# Fitting a minibinder to a GntR regulator

A phenylalanine sits among leucines and valines on the surface of our target, a GntR family transcriptional regulator from Clostridia. Charged side chains border this oily patch, and a 63-residue minibinder faces it. All structures here are modelled, and every effect on binding comes from a computed score rather than an experiment.

Target: MITLDYRDRRPLYEQVIERFQDLMFKGVLVQDEKMPSVRSLATDLSINPNTIQRAYAELERQGFIYSIKGKGSFVADTGRMKTGRIQEWERSFDGLVEEAGQLGIGCETVVERVRRKYEKTGEPDGERGMSDDSSGKPDKTL

Starting binder: MNLTPDEFIEKFRQGKLTREDIENFIKRYGAEDALKILAERARKKGIPPAAISIYLILQLYAQ

Predicted starting complex, target first:
């Protein structure tokens, strides 16, 4: 389920950027698909076009969309960007581990903390084999 | 109102989707599956899938 966090206090355009990134990583939006024009979308949604323009500009700066003069904006190859984001994450994680060592936090403490976080989120590592249906959803009958 | 994906997209094109339509569709399919279904159907109809995705995101974040 795409999670809506009504407590999220970040500017709307940042939330929109993150949601589009997620859709592109999940393959809902596919490489080379055309983005709607800023004007068309602002008109359809009755919102300030500057909000949409700012979100598009940041997505392009990050490499999630590209523009062709006279043709508009398009979804970029997000596979390489996912790899790059993982590499950036790996570097940040290594830095945090170094800091933990400087603070005297032991390896087993770090590992246990990681395990607890995965248990709360339900499971990226898949080794549990007994992953629940995540929601206790009894049945889809309506 | 239990809109099919095609009916949902047609109401989107007409500018007639209501918040209730969106909530019911998401309740029926789940948000992630709803977005995948709508993106696929928009592609087949020649509608940019990102237009529907942006619309839903902004409607759900609107206060």
């Amino acid at each position: 389920m795409i999670t809506l966090d009504y407590r999220d206090r970040r500017p709307l355009y940042e939330q929109v950027i993150e949601r589009f990134q997620d859709l592109m990583f999940k393959g809902v939006l596919v490489q080379d698909e055309k983005m709607p024009s800023v004007r068309s979308l602002a008109t359809d949604l009755s919102i300030n076009p500057n909000t949409i323009q700012r979100a598009y500009a940041e997505l392009e700066r990050q490499g999630f969309i590209y523009s062709i003069k006279g043709k508009g904006s398009f979804v970029a190859d997000t596979g390489r960007m996912k790899t790059g984001r993982i590499q950036e994450w790996e570097r940040s994680f290594d830095g945090l581990v170094e800091e933990a060592g400087q603070l005297g936090i032991g390896c087993e403490t770090v590992v246990e903390r990681v395990r607890r976080k995965y248990e709360k989120t339900g499971e990226p590592d898949g080794e549990r084999g007994m992953s629940d249906d995540s929601s206790g959803k009894p049945d889809k009958t309506l | 109102m239990n809109l099919t994906p095609d009916e949902f997209i047609e109401k989107f094109r007409q500018g007639k989707l209501t918040r209730e339509d969106i909530e019911n569709f998401i309740k029926r399919y789940g948000a992630e599956d709803a977005l995948k279904i709508l993106a696929e159907r928009a592609r087949k109809k020649g509608i940019p899938p990102a237009a529907i995705s942006i619309y839903l995101i902004l409607q759900l974040y609107a206060q």

The binder's fourth helix makes most of the starting contacts, setting Ile54 against that phenylalanine, the target's Phe20. Each step mutates the running best, initially the starting design.

## The fourth helix and its neighbour

Step 1 combines R43Y in helix 3 with L58I in helix 4, and is predicted to weaken binding. Arg43 had formed a salt bridge with the target's Glu33 and a hydrogen bond to its Val28 backbone, while Leu58 met the target's Leu45 and Ile47. Tyrosine cannot supply that positive charge, but the variant has no reliable placement and neither mutation can be blamed alone.

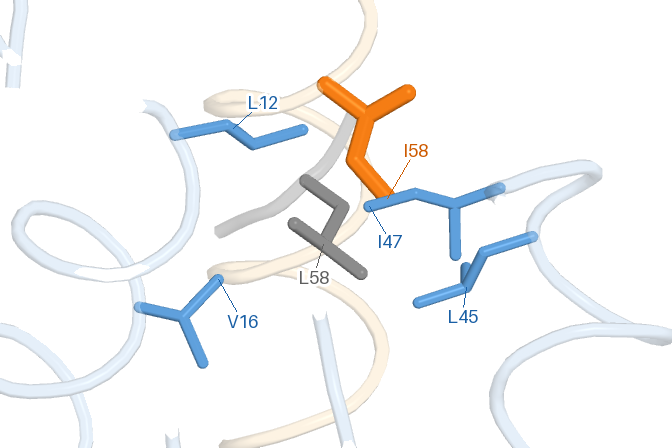
L58I beside the target's Leu45 and Ile47, with the old side chain gray, the new one orange and target residues blue. Here and below, any dashes link polar atoms that lie close in one sampled model; the discussion ignores those that don't recur across predictions.

Step 2, I54R, gives a poorer predicted binder. Isoleucine had nestled among the target's Phe20, Pro36, Leu41 and Tyr56; with arginine, no convincing complex emerges. Burying a charge among these largely nonpolar groups is probably costly.

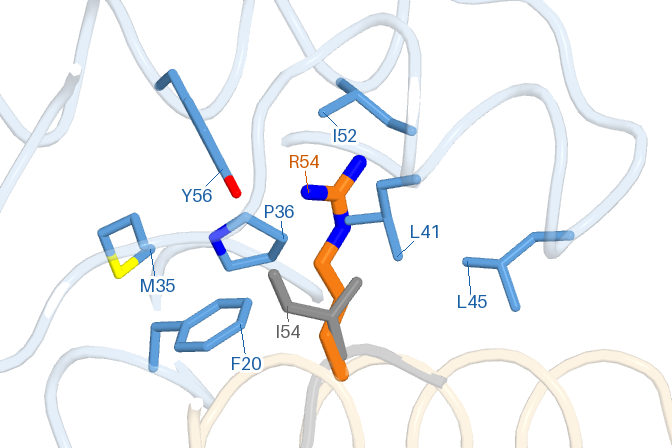
I54R laid onto the earlier pose, among the target's Phe20, Pro36, Leu41 and Tyr56.

With M1S and L58Y in step 3, predicted binding is essentially unchanged, and the starting design stays. Neither residue at position 1 engages the target consistently. Tyr58 keeps leucine's partners, the target's Leu45 and Ile47, as the binder moves, suggesting that this arrangement has room for a ring.

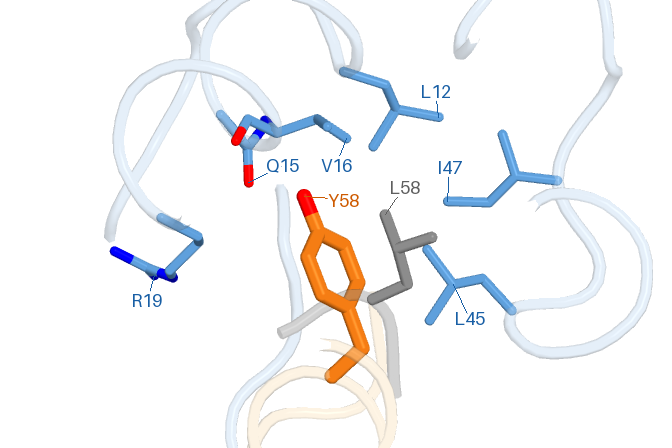
L58Y with the target's Arg19, Leu45 and Ile47.

Step 4, A51W, is inferior by the score. Alanine on helix 4 had rested against the target's Pro36, and the tryptophan variant cannot be placed with confidence. The space is probably too tight for so large a side chain.

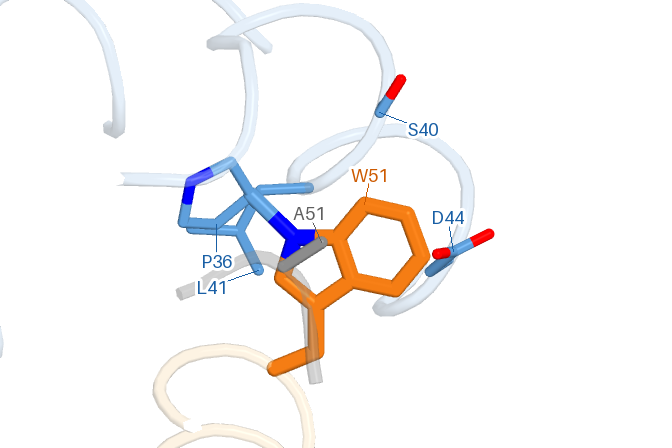
A51W near the target's Pro36, Ser40, Leu41 and Asp44.

## Along helix 4, end to end

Step 5 introduces P49A, and the modelled interface improves greatly. Proline, at the start of helix 4, had leaned on the target's Glu33; alanine only grazes that residue and Leu29. The binder resettles, bringing its Phe12, Leu35 and Pro48 against the target's Asp44, Val28 and Pro36 respectively, while Leu35 and Tyr61 release the target's Ile2 and Leu4. Removing proline's rigid ring may let other residues seat better. This becomes the running best.

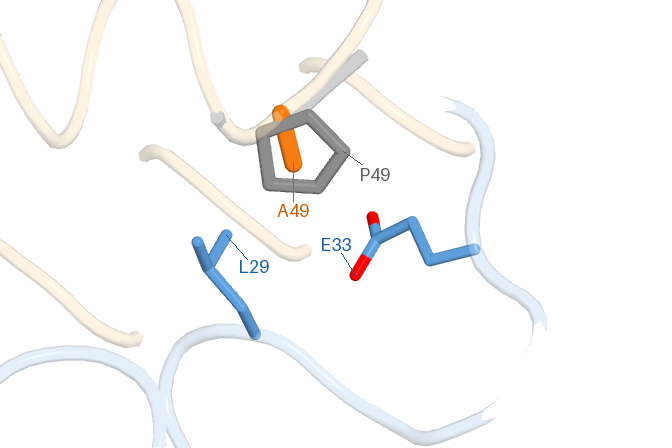
P49A beside the target's Leu29 and Glu33.

Step 6, A62L, is expected to be a much weaker binder. At the far end of helix 4, alanine had touched the target's Thr3 and Leu4, whereas leucine reaches its Leu12 and Gln15. Ile54 loses the target's Leu45, and Tyr55 and Leu58 lose its Ile2, so the extra bulk seems to disturb packing along the helix.

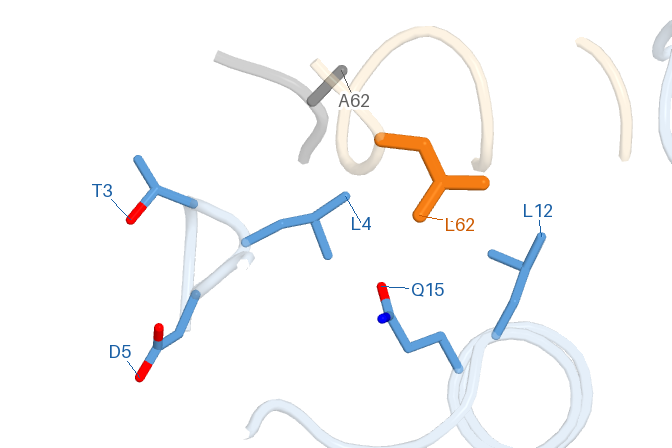
A62L with the target's Thr3, Leu4, Leu12 and Gln15.

Step 7 pairs S53T with Q59E and is superior by the score. Threonine keeps serine's contact with the target's Leu23 and adds its Val28, plausibly through the extra methyl group. Further along helix 4, Glu59 gives up glutamine's contact with the target's Ile2. The credit cannot be divided, and both mutations join P49A in the running best.

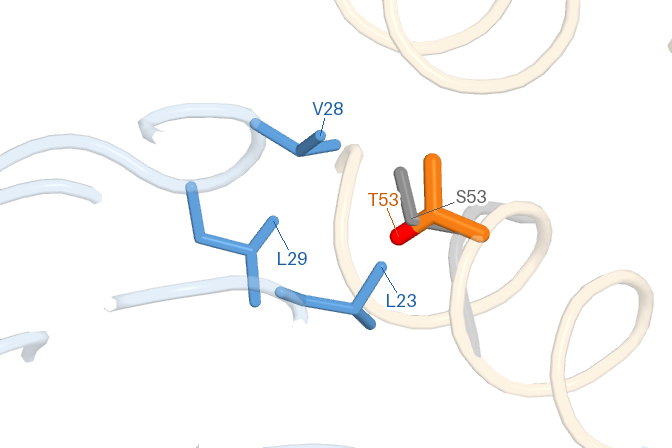
S53T beside the target's Leu23, Val28 and Leu29.

## The hydrophobic centre

In step 8, I54F and L58F make the modelled interface deteriorate sharply. In the running best, Ile54 meets the target's Arg19, Phe20, Leu23 and Leu45, and Leu58 lies against its Arg19. Phe54 trades the target's Leu23 for Val16, while Phe58 moves to its Leu12, Val16, Leu45 and Ile47. Thr53 also loses the target's Leu23 as the binder moves, so the new contacts may come at the expense of fit.

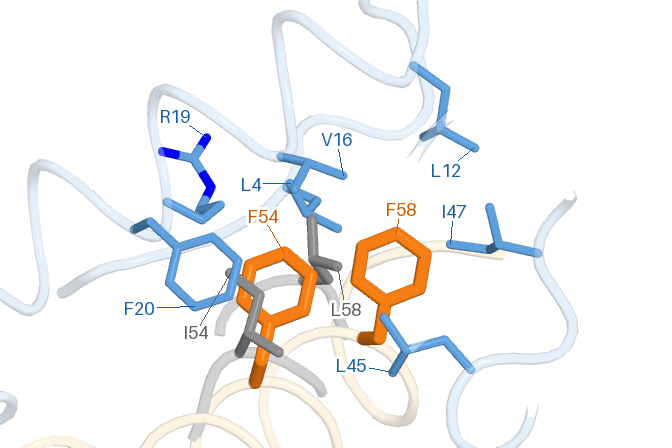
I54F and L58F among the target's Val16, Arg19, Phe20 and Leu45.

Step 9 takes I54F alone and yields a far poorer predicted binder. The ring gains the target's Val16 but loses its Phe20 and Leu23, and the displaced binder's Phe12 leaves the target's Asp44. Both side chains are hydrophobic, which points to size and shape as the problem.

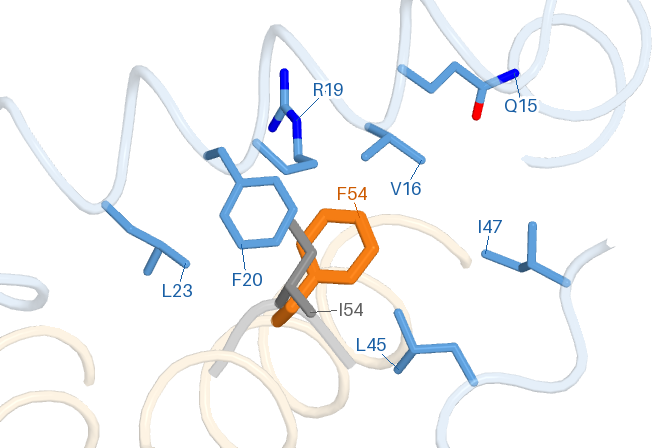
I54F with the target's Val16, Arg19, Phe20 and Leu23.

Step 10, I54F with A62I, is far inferior by the score. Phe54 keeps the target's Phe20 but exchanges its other partners for Val16, Leu41 and Ile52. Ala62 has no stable partner in the running best, and isoleucine merely brushes the target's Leu12. The contacts gained in step 5 disappear, which may contribute.

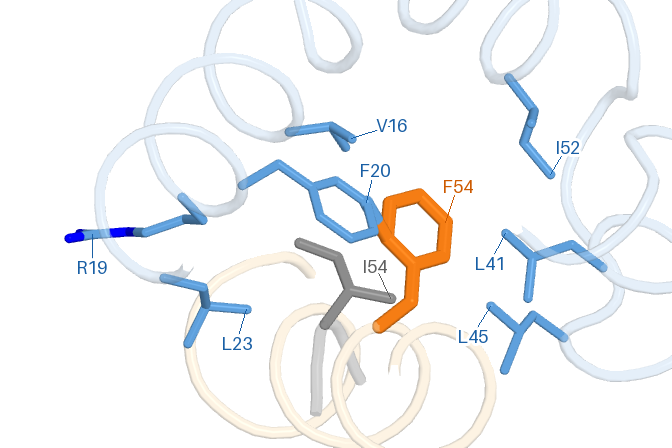
I54F among the target's Val16, Phe20, Leu41 and Ile52.

## Around the target's Arg19

I57V and Q63N, in step 11, are predicted to weaken binding greatly. Ile57 had spanned the target's Arg19 and Leu23; the shorter valine meets its Arg19 and Phe20, and the binder's Leu58 slides off that arginine. Position 63, the chain's tip, has no lasting contact either way, making valine the likelier cause, though it is not tested alone.

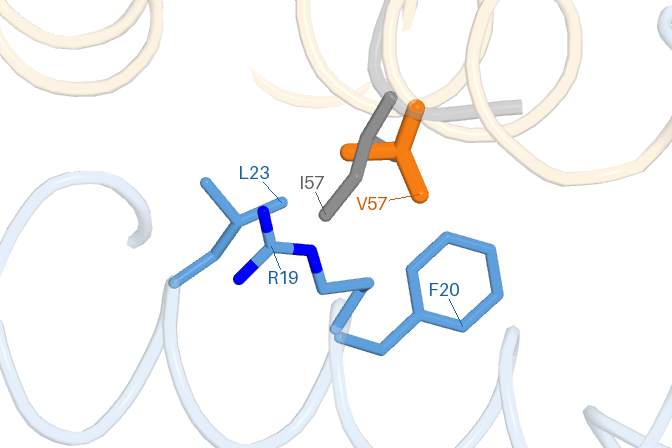
I57V with the target's Arg19, Phe20 and Leu23, the old binder laid onto the new pose.

Step 12 brings Y61F and A62I, and a much weaker binder is expected. Tyr61 had both rested on the target's Arg19 and hydrogen-bonded to it. Phenylalanine keeps the contact but lacks the hydroxyl for the bond, while Ile62 reaches the target's Leu12 and the binder repositions. The lost bond, the added bulk or both could be responsible.

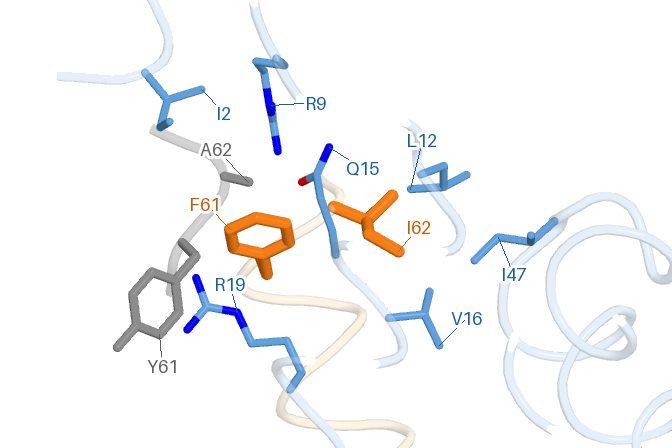
Y61F and A62I near the target's Leu12, Gln15 and Arg19.

With L58F alone in step 13, the modelled interface deteriorates severely. The side chain leaves the target's Arg19 for its Val16, Leu41, Leu45 and Ile52. Meanwhile Leu35 and Pro48 lose the target's Val28 and Pro36. A ring was tolerated here in step 3, so the cost probably lies in disturbing the binder's newer seating.

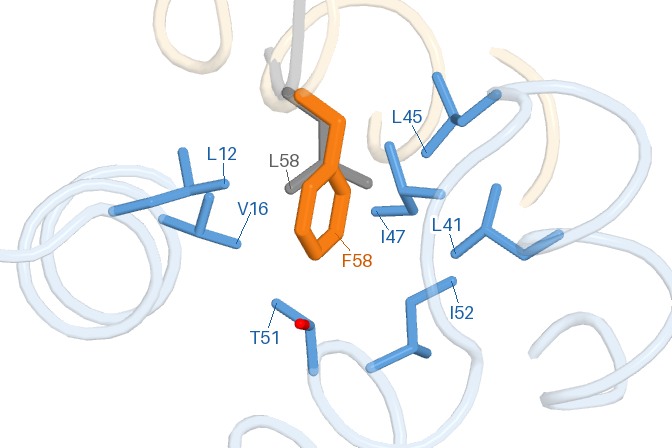
L58F among the target's Val16, Leu41, Leu45 and Ile52, the old binder laid onto the new pose.

## Across helices 3 and 4

Step 14, E32D with I54F, produces a much poorer predicted binder. On helix 3, Asp32 forms a salt bridge with the target's Lys26 that Glu32 lacks in the running best. Phe54, however, abandons the target's Arg19 and Leu23, and the contacts from step 5 vanish again. The charge pair apparently cannot compensate.

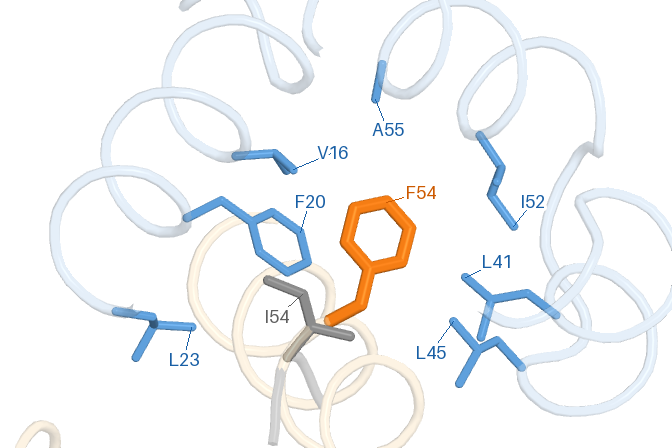
I54F with the target's Val16, Phe20, Leu41 and Leu45.

Together, I54F and Y61F in step 15 are far inferior by the score. Both original residues had touched the target's Arg19, and the variant finds no dependable position. Contacts therefore cannot explain the result, although it agrees with steps 9 and 12.

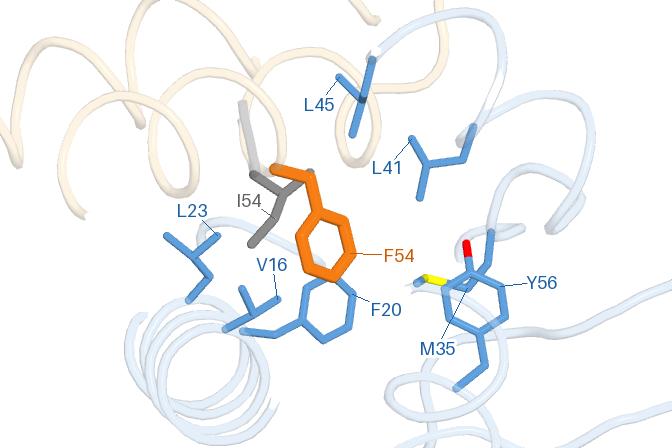
I54F near the target's Phe20, Leu23, Met35 and Tyr56.

Step 16 combines A49T and L58Y, which are predicted to weaken binding substantially. Ala49 had skimmed the target's Leu29 and Glu33, and Leu58 had met its Arg19. The new arrangement is too uncertain to show whether threonine's branching or tyrosine's bulk matters more.

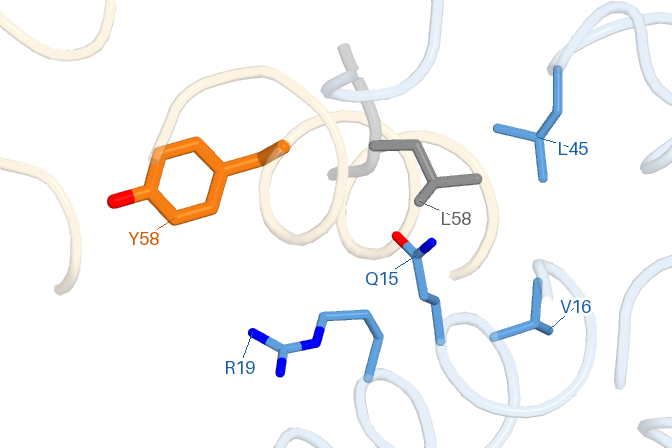
L58Y beside the target's Gln15, Val16, Arg19 and Leu45.

Step 17, L35F with R43E, is expected to be a far weaker binder. On helix 3, Leu35 had covered the target's Leu23 and Val28, while Arg43 held its Glu33 and Val28 backbone. Glutamate could repel the target's Glu33, and phenylalanine could crowd its neighbours, but there is no trustworthy complex to confirm either idea.

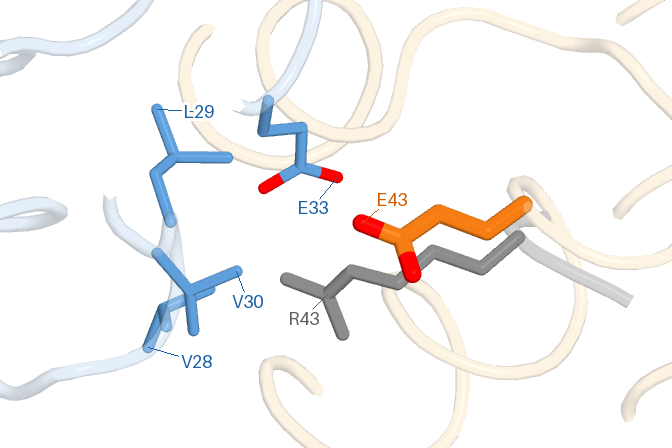
R43E laid onto the earlier pose, beside the target's Val28, Val30 and Glu33.

## What this target wants

The overall best is the design from step 7, carrying P49A, S53T and Q59E. It is a far better predicted binder than the start, with a confidently modelled interface.

Final binder: MNLTPDEFIEKFRQGKLTREDIENFIKRYGAEDALKILAERARKKGIPAAAITIYLILELYAQ

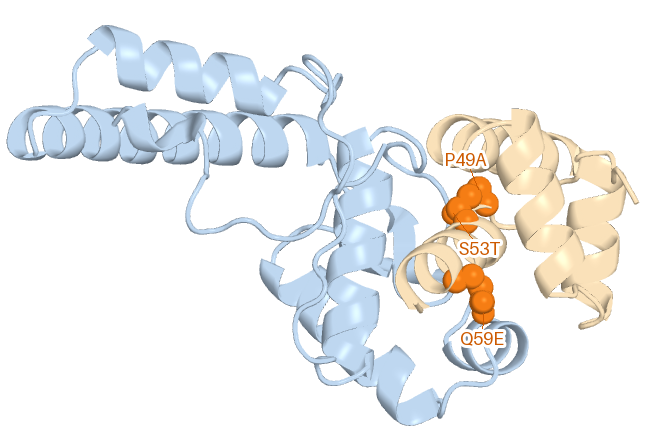
The final complex, with the target pale blue, the binder pale orange and the side chains changed by P49A, S53T and Q59E as orange spheres.

The predictions favor an aliphatic face on helix 4. Ile54 sits against the target's Arg19, Phe20, Leu23 and Leu45, supported by Ile57 and Leu58. Alanine is preferred to proline at binder position 49, to tryptophan at 51 and to leucine at 62. Threonine at 53 appears to suit the target's Leu23 and Val28, though it is only tested alongside Glu59.

Polar contacts flank this face: Arg43 pairs with the target's Glu33 and Val28 backbone, and Tyr61 hydrogen-bonds to its Arg19. The predictions favor keeping both, along with Leu35 and Ile57, although the evidence for these four comes from paired mutations.

They disfavor arginine at 54 and, in the final arrangement, phenylalanine at 54 or 58. Those rings find new hydrophobic partners but displace the binder, so the modelled interface does best with isoleucine and leucine at its centre and small residues near the ends of the helix.